Fitting an antibody to a Streptomyces helix-turn-helix protein

A surface that mixes aromatic rings and aliphatic side chains with amides and charged groups poses a double problem. A binder must cover the nonpolar parts while supplying partners for the polar groups that it takes out of water. The target here, a helix-turn-helix domain-containing protein from Streptomyces, presented such a surface to an antibody Fv. All complexes were modeled, and the binding outcomes drawn from them are predictions rather than measurements.

Target sequence: MESQRLTPVEAGKIMGVSPQTLANWRWQGIGPTYVKLTPGRGGRIRYTRASVDAWMREREVDTGVAA

Starting design: VH: EVQLVQSGAEVKKPGASVKVSCKASGYTFTDHVIHWVRQAPGQGLEWIGGITIFLGEPKYRRKFQGRVTMTADTSTSTVYMELSSLRSEDTAVYYCTRSQLSRGHLSLAYWGQGTLVTVSS VL: DVQVTQSPSSLSASVGDRVTITCRSSQSITSILIGSSLSWYLHKPGKAPQLLIYGASNRASGVPDRFSGSGSGTDFTLTISSLQPEDFATYYCLQFLDVPYTFGQGTKVEIK

The two are predicted to dock like this:
């Protein structure tokens, strides 16, 4: 299993969205799971490649590809 | 059933503040974002901001930054929007609304009944 | 910030007419995997706005079949295939991709 940590910029390139969109999703409570490298508001954010891939896989299922 | 019930109409003088409440029911209050949208007479809809309850984090449209405060009380499942330094152009109907995620898309699916705030000398 | 612009600002129509309203965003709000972050609302005086279409093309629960949405990228359309008396209202698009979330200026549909 690859557990590479991704910056919002890196995750966004994979997902086809901007880092700002990812930040808004974190605020909305949606999108891939993430960790904070430092506590508190404004702390650096990392996604795992596994969480990004799982999130994207779920959207492919929503189109009926995996059913 | 999701319901958002807002406080009643307010009449204020310029320079005052107003605090509008929005009581939520029918869902897990801490799982969602409450947004505020207003419509001034003869104008369109305008997003003011929102607050995510589980993070306790508000976001505001830039033109309202410094004059608006959004807070939540989890014990009463109520969100508040306070707008200070009121001007005549703040006269509007203010709506609270909850976002909904459906098929991977966000939308404003649930709306309060609206609160008229009138600012007049 | 993403701006959205509606056209026309108003129109007059008769019951039974086909009505088309457009919404254009200042930048793309569509991606292949997540689709389009655009929704359409109906608003009548004295009532709360009502969600009609989300994700550019999905009808919300309880919305009649005569309402449909289409488009991608920067150009989006709401169509009412056969206008009914209850459809005279103001219509708004909303981009819900990035904060600040922005509504179009509205399209008022009036009886001819």
């Amino acid at each position: 299993m690859e557990s590479q940590r991704l910056t919002p910029v890196e995750a966004g390139k994979i997902m086809g969205v901007s880092p700002q969109t990812l930040a808004n999703w974190r605020w909305q409570g949606i999108g891939p799971t993430y960790v904070k490298l430092t506590p508190g508001r404004g702390g650096r954010i990392r996604y795992t490649r596994a969480s990004v891939d799982a999130w994207m896989r779920e959207r492919e299922v929503d189109t009926g590809v995996a059913a | 059933e999701v319901q958002l019930v807002q406080s009643g109409a307010e009449v204020k003088k310029p320079g005052a503040s107003v605090k509008v409440s929005c009581k939520a029911s029918g869902y897990t209050f801490t799982d969602h974002v409450i947004h505020w949208v207003r419509q001034a007479p003869g104008q369109g809809l305008e997003w003011i901001g929102g607050i995510t309850i589980f993070l306790g984090e508000p976001k505001y449209r830039r033109k309202f930054q410094g004059r608006v405060t959004m807070t939540a009380d989890t014990s009463t499942s109520t969100v508040y929007m306070e707008l200070s330094s009121l001007r005549s152009e703040d006269t509007a109907v203010y709506y609270c609304t909850r976002s909904q995620l459906s098929r991977g898309h966000l939308s404003l699916a649930y709306w309060g009944q609206g609160t008229l705030v009138t600012v007049s000398s | 910030d993403v701006q959205v612009t509606q056209s026309p600002s108003s129109l007059s129509a008769s019951v039974g007419d086909r009505v088309t309203i457009t919404c254009r965003s200042s930048q793309s709000i569509t991606s292949i995997l997540i689709g389009s972050s655009l929704s359409w609302y109906l608003h009548k005086p004295g009532k709360a706005p009502q969600l009609l279409i989300y994700g550019a093309s999905n009808r919300a629960s309880g919305v009649p079949d005569r309402f449909s949405g289409s488009g991608s990228g920067t150009d989006f359309t709401l169509t009412i295939s056969s206008l009914q008396p209850e459809d005279f209202a103001t219509y708004y698009c909303l981009q819900f991709l990035d904060v600040p979330y922005t509504f179009g200026q509205g399209t008022k549909v009036e009886i001819k």

Heavy- and light-chain residues carry the prefixes H: and L:, and unprefixed residues belong to the target. Numbering runs sequentially along each chain.

The starting design had no reliable pose, so its contacts were unknown. The first mutant made the change H:K59->V in CDR-H2. It ranked about the same and was not kept. The valine lay against the target's W27, without evident benefit.

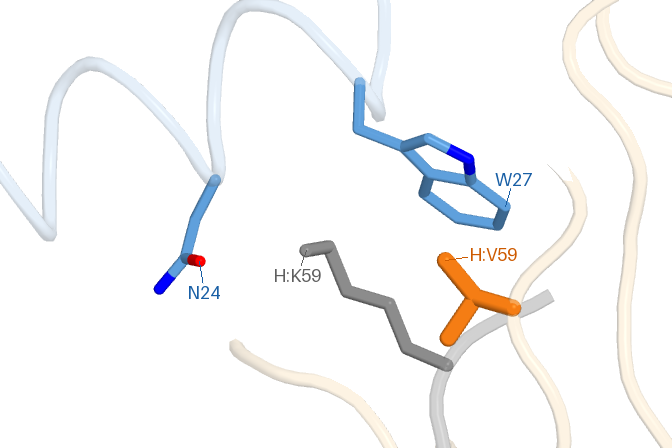
H:K59->V beside target N24 and W27, with the old side chain gray, the new one orange and the target blue. Throughout, dashed lines are the polar contacts of just the one model drawn; the text goes by what most predictions agree on, which may be fewer bonds.

H:E57->Q + L:D98->T removed acidic groups from CDR-H2 and CDR-L3 of the starting design. This mutant ranked worse. It too lacked a dependable pose, so contacts could not explain the decline.

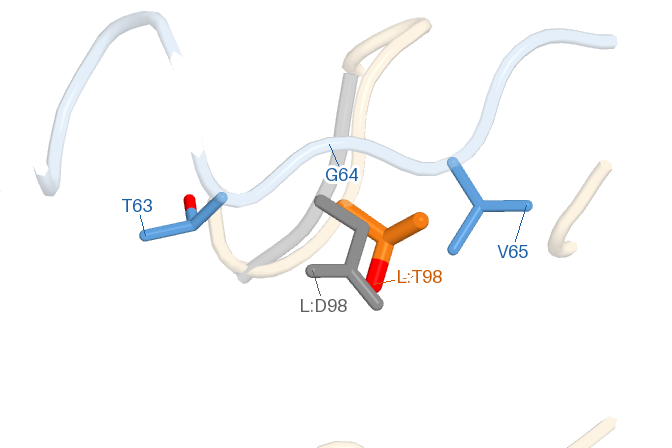
L:D98->T near target T63, G64 and V65, with the old binder superposed on the new pose.

H:T52->N replaced a CDR-H2 threonine whose contacts were likewise unknown. The result was a better predicted binder, and it became the best design so far. The asparagine rested against W27 and hydrogen-bonded to its backbone. An amide on an unbranched stem probably suited this spot better than threonine's branched side chain.

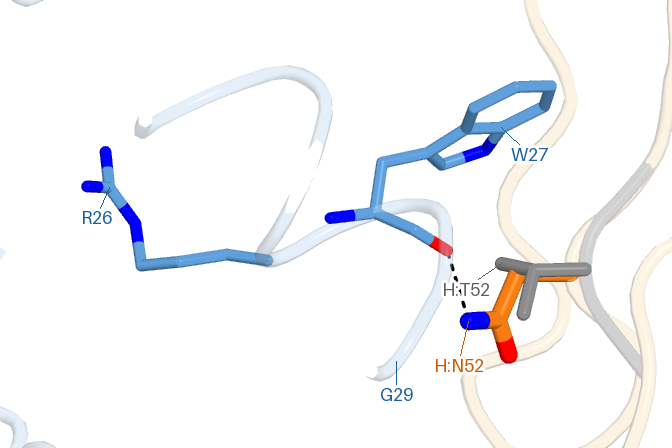
H:T52->N with target R26, W27 and G29.

H:N52->I + L:I34->D altered that W27 partner along with a CDR-L1 isoleucine, which touched V17, W25, W55 and R59 and hydrogen-bonded to R59 through its backbone. The mutant ranked far worse, and no reliable pose remained. Isoleucine has no side-chain hydrogen-bonding group, and aspartate is costly to bury among nonpolar residues, so either mutation could have been responsible.

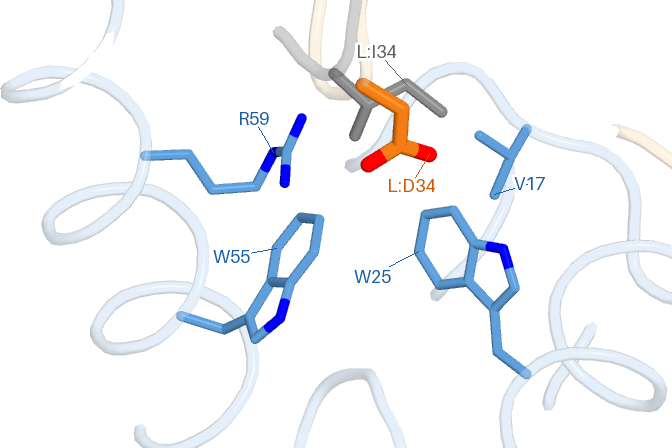
L:I34->D superposed on the earlier pose, with target V17, W25, W55 and R59.

In H:N52->T + L:V99->T, the same asparagine was changed together with a CDR-L3 valine that lay against N24 and W27. This was a poorer predicted binder. H:T52 still touched W27 and hydrogen-bonded to both its backbone and its side chain, whereas L:T99 only grazed Q20 and N24. Lost light-chain packing may have contributed, although threonine had already ranked below asparagine at H:52 on its own.

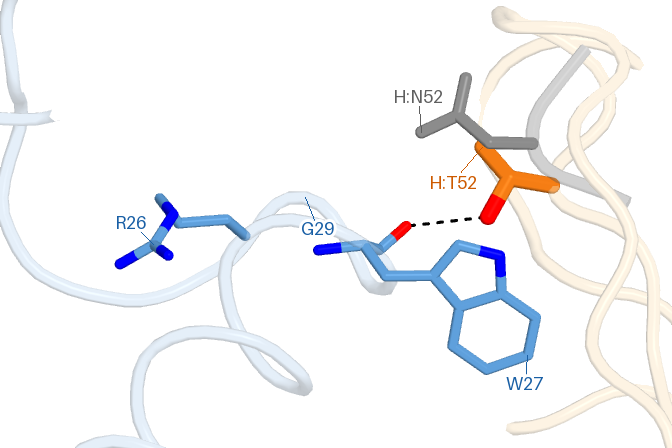
H:N52->T with target R26, W27 and G29.

H:E57->Q + L:L33->V changed a glutamate that touched W27 and R41 and a CDR-L1 leucine that touched M56. Their backbones hydrogen-bonded to W27 and R59, respectively. The ranking hardly moved, and the pair was set aside. H:Q57 kept the W27 contacts but not R41, L:V33 added W55 but lost the R59 bond, and L:V99 left W27. Gains and losses may have balanced.

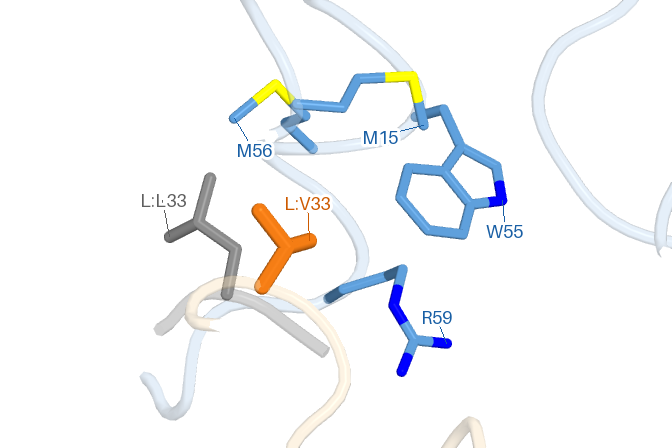
L:L33->V with target M15, W55, M56 and R59.

H:G104->W + L:I34->G enlarged a CDR-H3 glycine whose backbone bonded to R59 and removed the side chain lying among V17, W25, W55 and R59. Predicted binding was about unchanged, and neither mutation was retained. L:G34 had no lasting contact, while the tryptophan lay against E58, R59 and D62. That new surface may have compensated for the missing isoleucine.

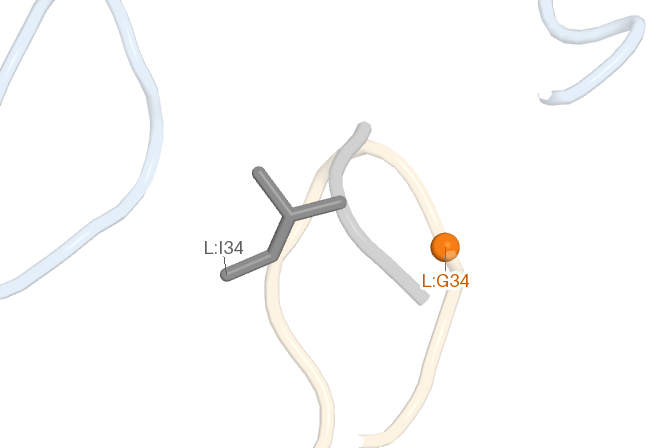
L:I34->G, with the old binder superposed on the new pose.

Both mutations in L:F96->L + L:V99->S fell in CDR-L3, where the phenylalanine only brushed Q28 and the valine met N24 and W27. The mutant ranked better, and both were carried forward. The serine made no steady contact, but the backbone of L:L96 hydrogen-bonded to Q28. Elsewhere, H:N52 gained a bond to the R26 backbone, H:F54 reached Y34 and H:L55 reached K36. H:E57 lost its packing against W27, and the bonds from H:S99 to Q28 and from L:I34 to R59 disappeared. Such scattered changes suggested that the Fv had settled differently on the target, though neither mutation could be credited alone.

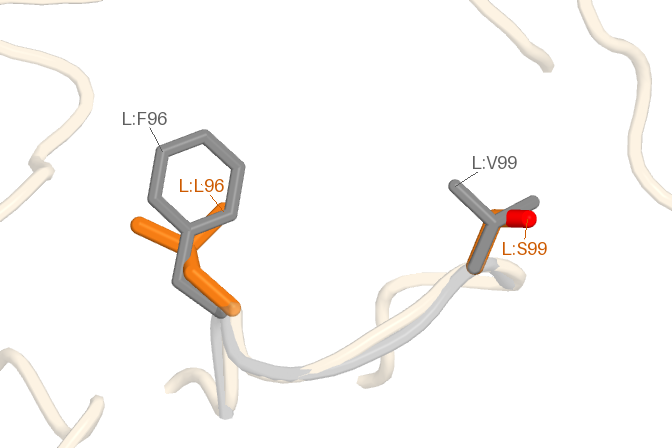
L:F96->L + L:V99->S, with the old binder superposed on the new pose.

H:N52->S + L:D98->G shortened the asparagine bonded to the R26 and W27 backbones and removed an aspartate that touched and hydrogen-bonded to N24. A far poorer predicted binder resulted. The serine touched W27 without bonding, the glycine merely skimmed N24 and Q28, and L:L33 left M56, although H:E57 regained its W27 packing. The lost hydrogen bonds were the likely cause, with each position's share unresolved.

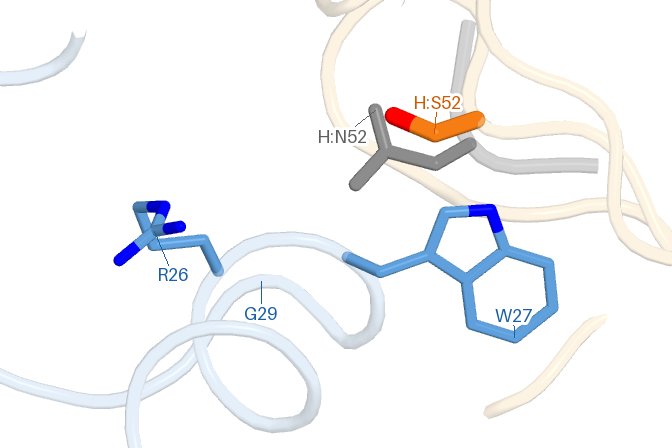
H:N52->S with target R26, W27 and G29.

H:R103->G removed a CDR-H3 arginine that made only glancing contact with D62. The mutant ranked level with the best design so far and was not adopted. Glycine had no steady contact, which suggested that the arginine had contributed little despite the nearby opposite charge.

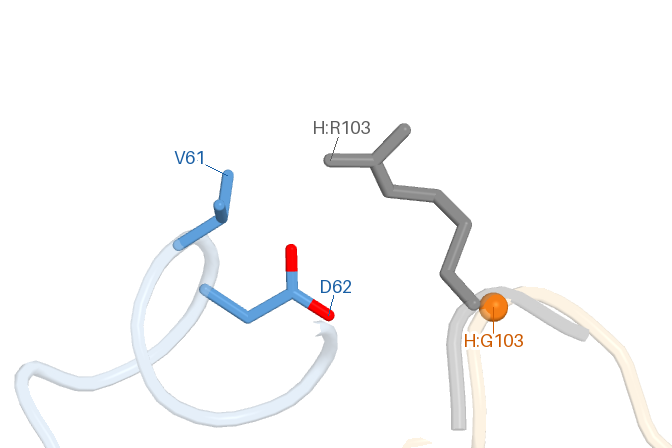
H:R103->G near target V61 and D62.

In the same loop, H:L106->T replaced a leucine lying against Q28 and I30. There was no appreciable change in rank, and leucine stayed. The shorter threonine scarcely reached either residue, so this packing appeared to be dispensable.

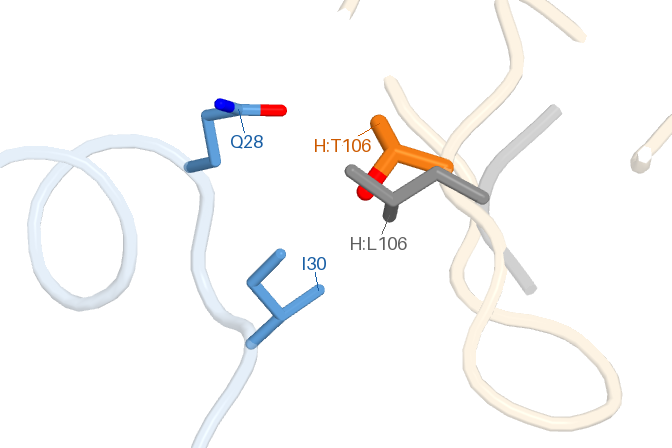
H:L106->T with target Q28 and I30.

H:S99->H lengthened a CDR-H3 serine that by now had no persistent contact. This mutant was a better predicted binder and became the best design so far. Histidine lay against G29 and hydrogen-bonded to its backbone. Glycine leaves the main chain accessible, and the imidazole ring probably spanned a gap that serine could not.

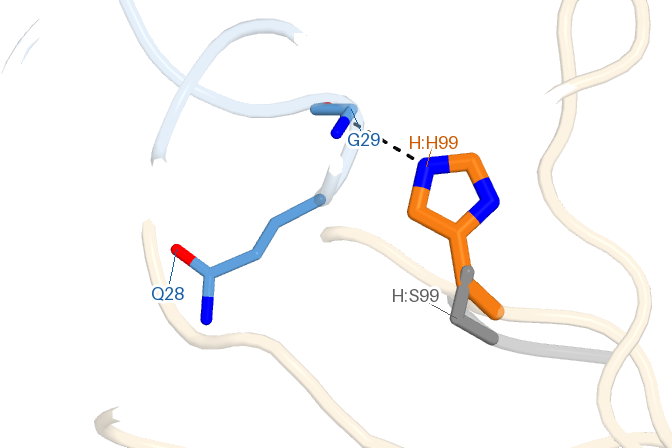
H:S99->H with target Q28 and G29.

H:P58->K changed a CDR-H2 proline at the fringe of W27 and R41. It ranked much the same and was left behind. The lysine only brushed W27, and L:I32 lost contact with V65. The position seemed too peripheral to matter much.

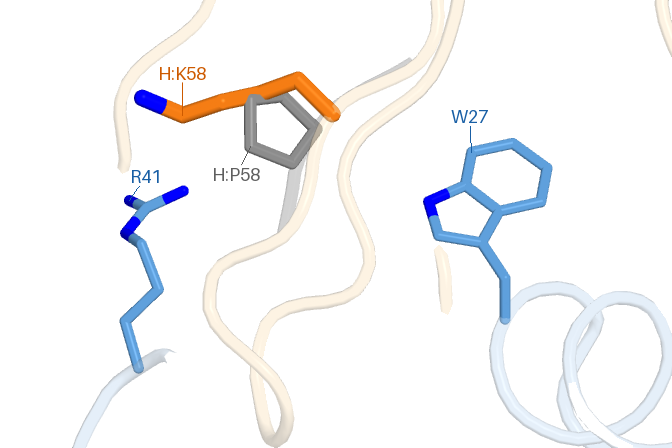
H:P58->K near target W27 and R41.

H:L55->V + L:I32->T altered a CDR-H2 leucine resting on R26, Y34 and K36 and a CDR-L1 isoleucine resting on V65. The pair ranked worse. Valine made only slight contact with Y34, K36 and R41, and threonine with T63, although the L:L33 backbone gained a bond to R59. Smaller side chains probably gave up useful nonpolar contact at one or both sites.

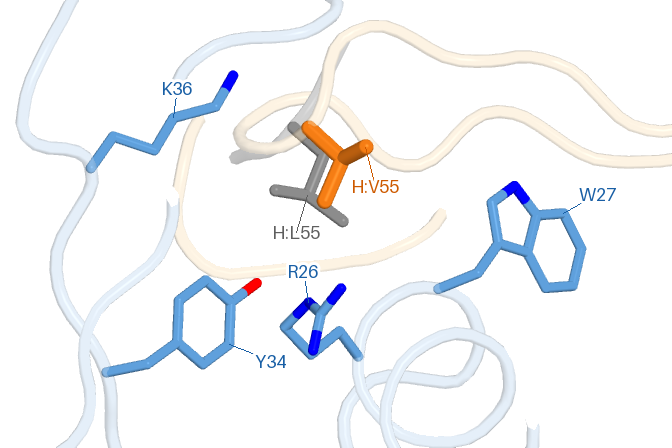
H:L55->V with target R26, W27, Y34 and K36.

H:N52->H + H:L55->K changed that leucine together with the asparagine bonded to the R26 and W27 backbones. The mutant was a far poorer predicted binder and could not be placed reliably. Histidine may have been too bulky for the asparagine's niche, and lysine would have brought positive charge near R26 and K36. The two effects could not be separated.

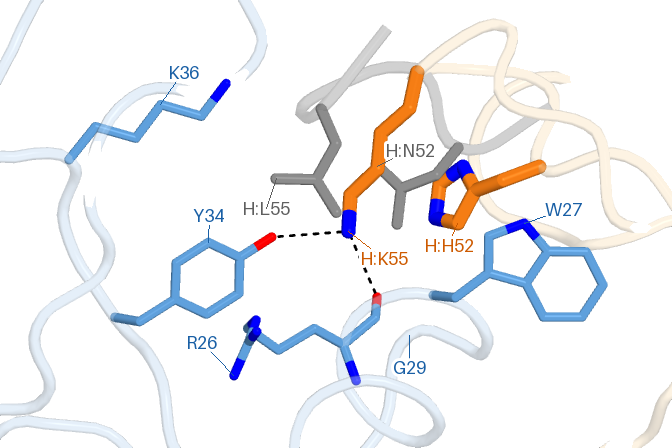
H:N52->H + H:L55->K with target R26, W27, G29, Y34 and K36.

H:R103->Q neutralized the CDR-H3 arginine, which now grazed R59 and D62. The ranking held steady, and arginine was retained. Glutamine grazed the same residues, supporting the inference from glycine that this side chain mattered little.

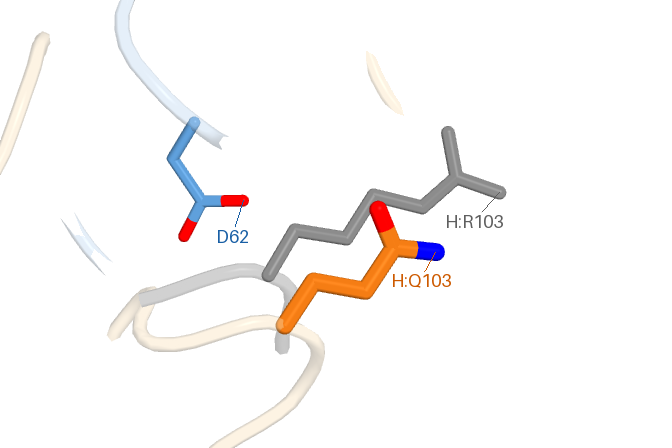
H:R103->Q near target D62.

H:L55->M + H:K59->Y replaced the leucine on R26, Y34 and K36 and a lysine lying along W27. This combination ranked worse. Tyrosine preserved the W27 contact, but methionine met R26, Y34, K36 and R41 only lightly. As with valine, a looser fit at H:55 was a plausible cause, although the tyrosine could not be excluded.

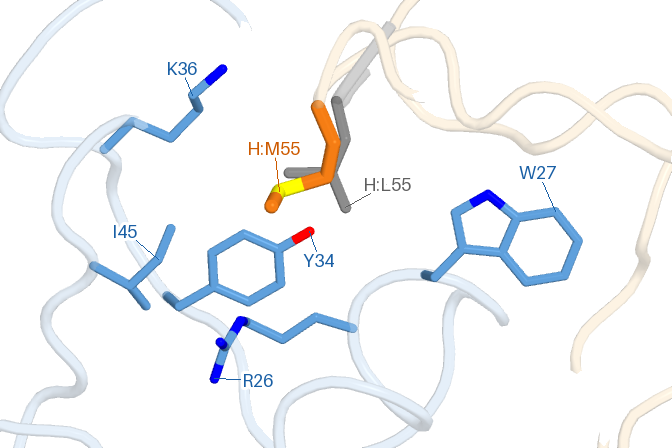
H:L55->M with target R26, W27, Y34, K36 and I45.

H:G56->D + L:S99->V changed residues in CDR-H2 and CDR-L3 that both lacked steady contacts. The mutant ranked better, and both mutations were kept. The valine lay against W27, as H:E57 did once more, while the aspartate just reached R41. H:V33 and L:Y101 ceased packing against Q28. Fuller cover of the tryptophan, attraction to the arginine, or both may have helped. The result also cautioned against crediting L:S99 for the earlier gain that it had accompanied.

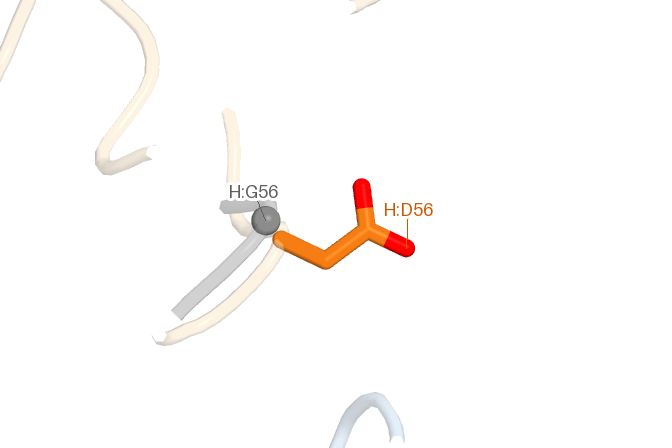
Close-up of H:G56->D.

This mutant was the best design overall. It differed from the start by H:T52->N + H:G56->D + H:S99->H + L:F96->L, was a far better predicted binder, and had a confidently modeled interface.

Final design: VH: EVQLVQSGAEVKKPGASVKVSCKASGYTFTDHVIHWVRQAPGQGLEWIGGINIFLDEPKYRRKFQGRVTMTADTSTSTVYMELSSLRSEDTAVYYCTRHQLSRGHLSLAYWGQGTLVTVSS VL: DVQVTQSPSSLSASVGDRVTITCRSSQSITSILIGSSLSWYLHKPGKAPQLLIYGASNRASGVPDRFSGSGSGTDFTLTISSLQPEDFATYYCLQLLDVPYTFGQGTKVEIK

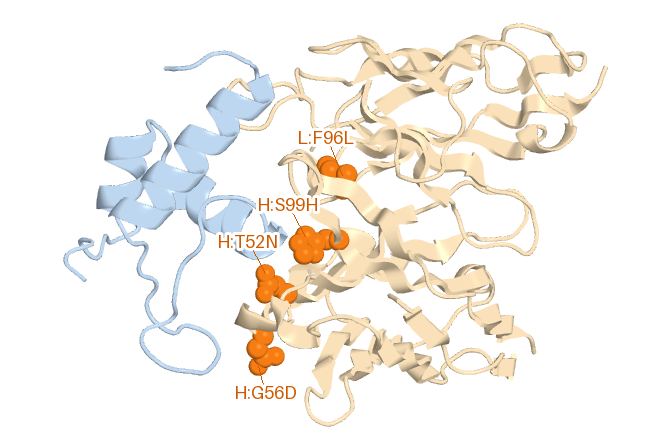
The final complex, with the target pale blue, the binder pale orange and the side chains that differ from the start as orange spheres.

The predictions favored a binder that surrounded W27 and hydrogen-bonded to the neighboring backbone from R26 to G29. The clearest preferences, each isolated by a single mutation, were asparagine at H:52 and histidine at H:99. H:V33, H:H35, H:E57, H:K59 and L:V99 enclosed the tryptophan, while L:Y101 and the backbones of L:L96 and L:L97 supplied polar partners for Q28. Nonpolar side chains covered the flanks: H:F54 and H:L55 near Y34, H:L101 and H:L106 on I30, and L:L33 and L:I34 on W25 and W55. Leucine appeared to suit H:55 best, whereas H:58, H:103 and H:106 tolerated the substitutions tried.

The predictions disfavored replacing H:N52. On the less certain evidence of paired mutations, they also argued against a shorter, more flexible or positively charged side chain at H:55, a charge in the nonpolar patch at L:34, and removal of the aspartate at L:98.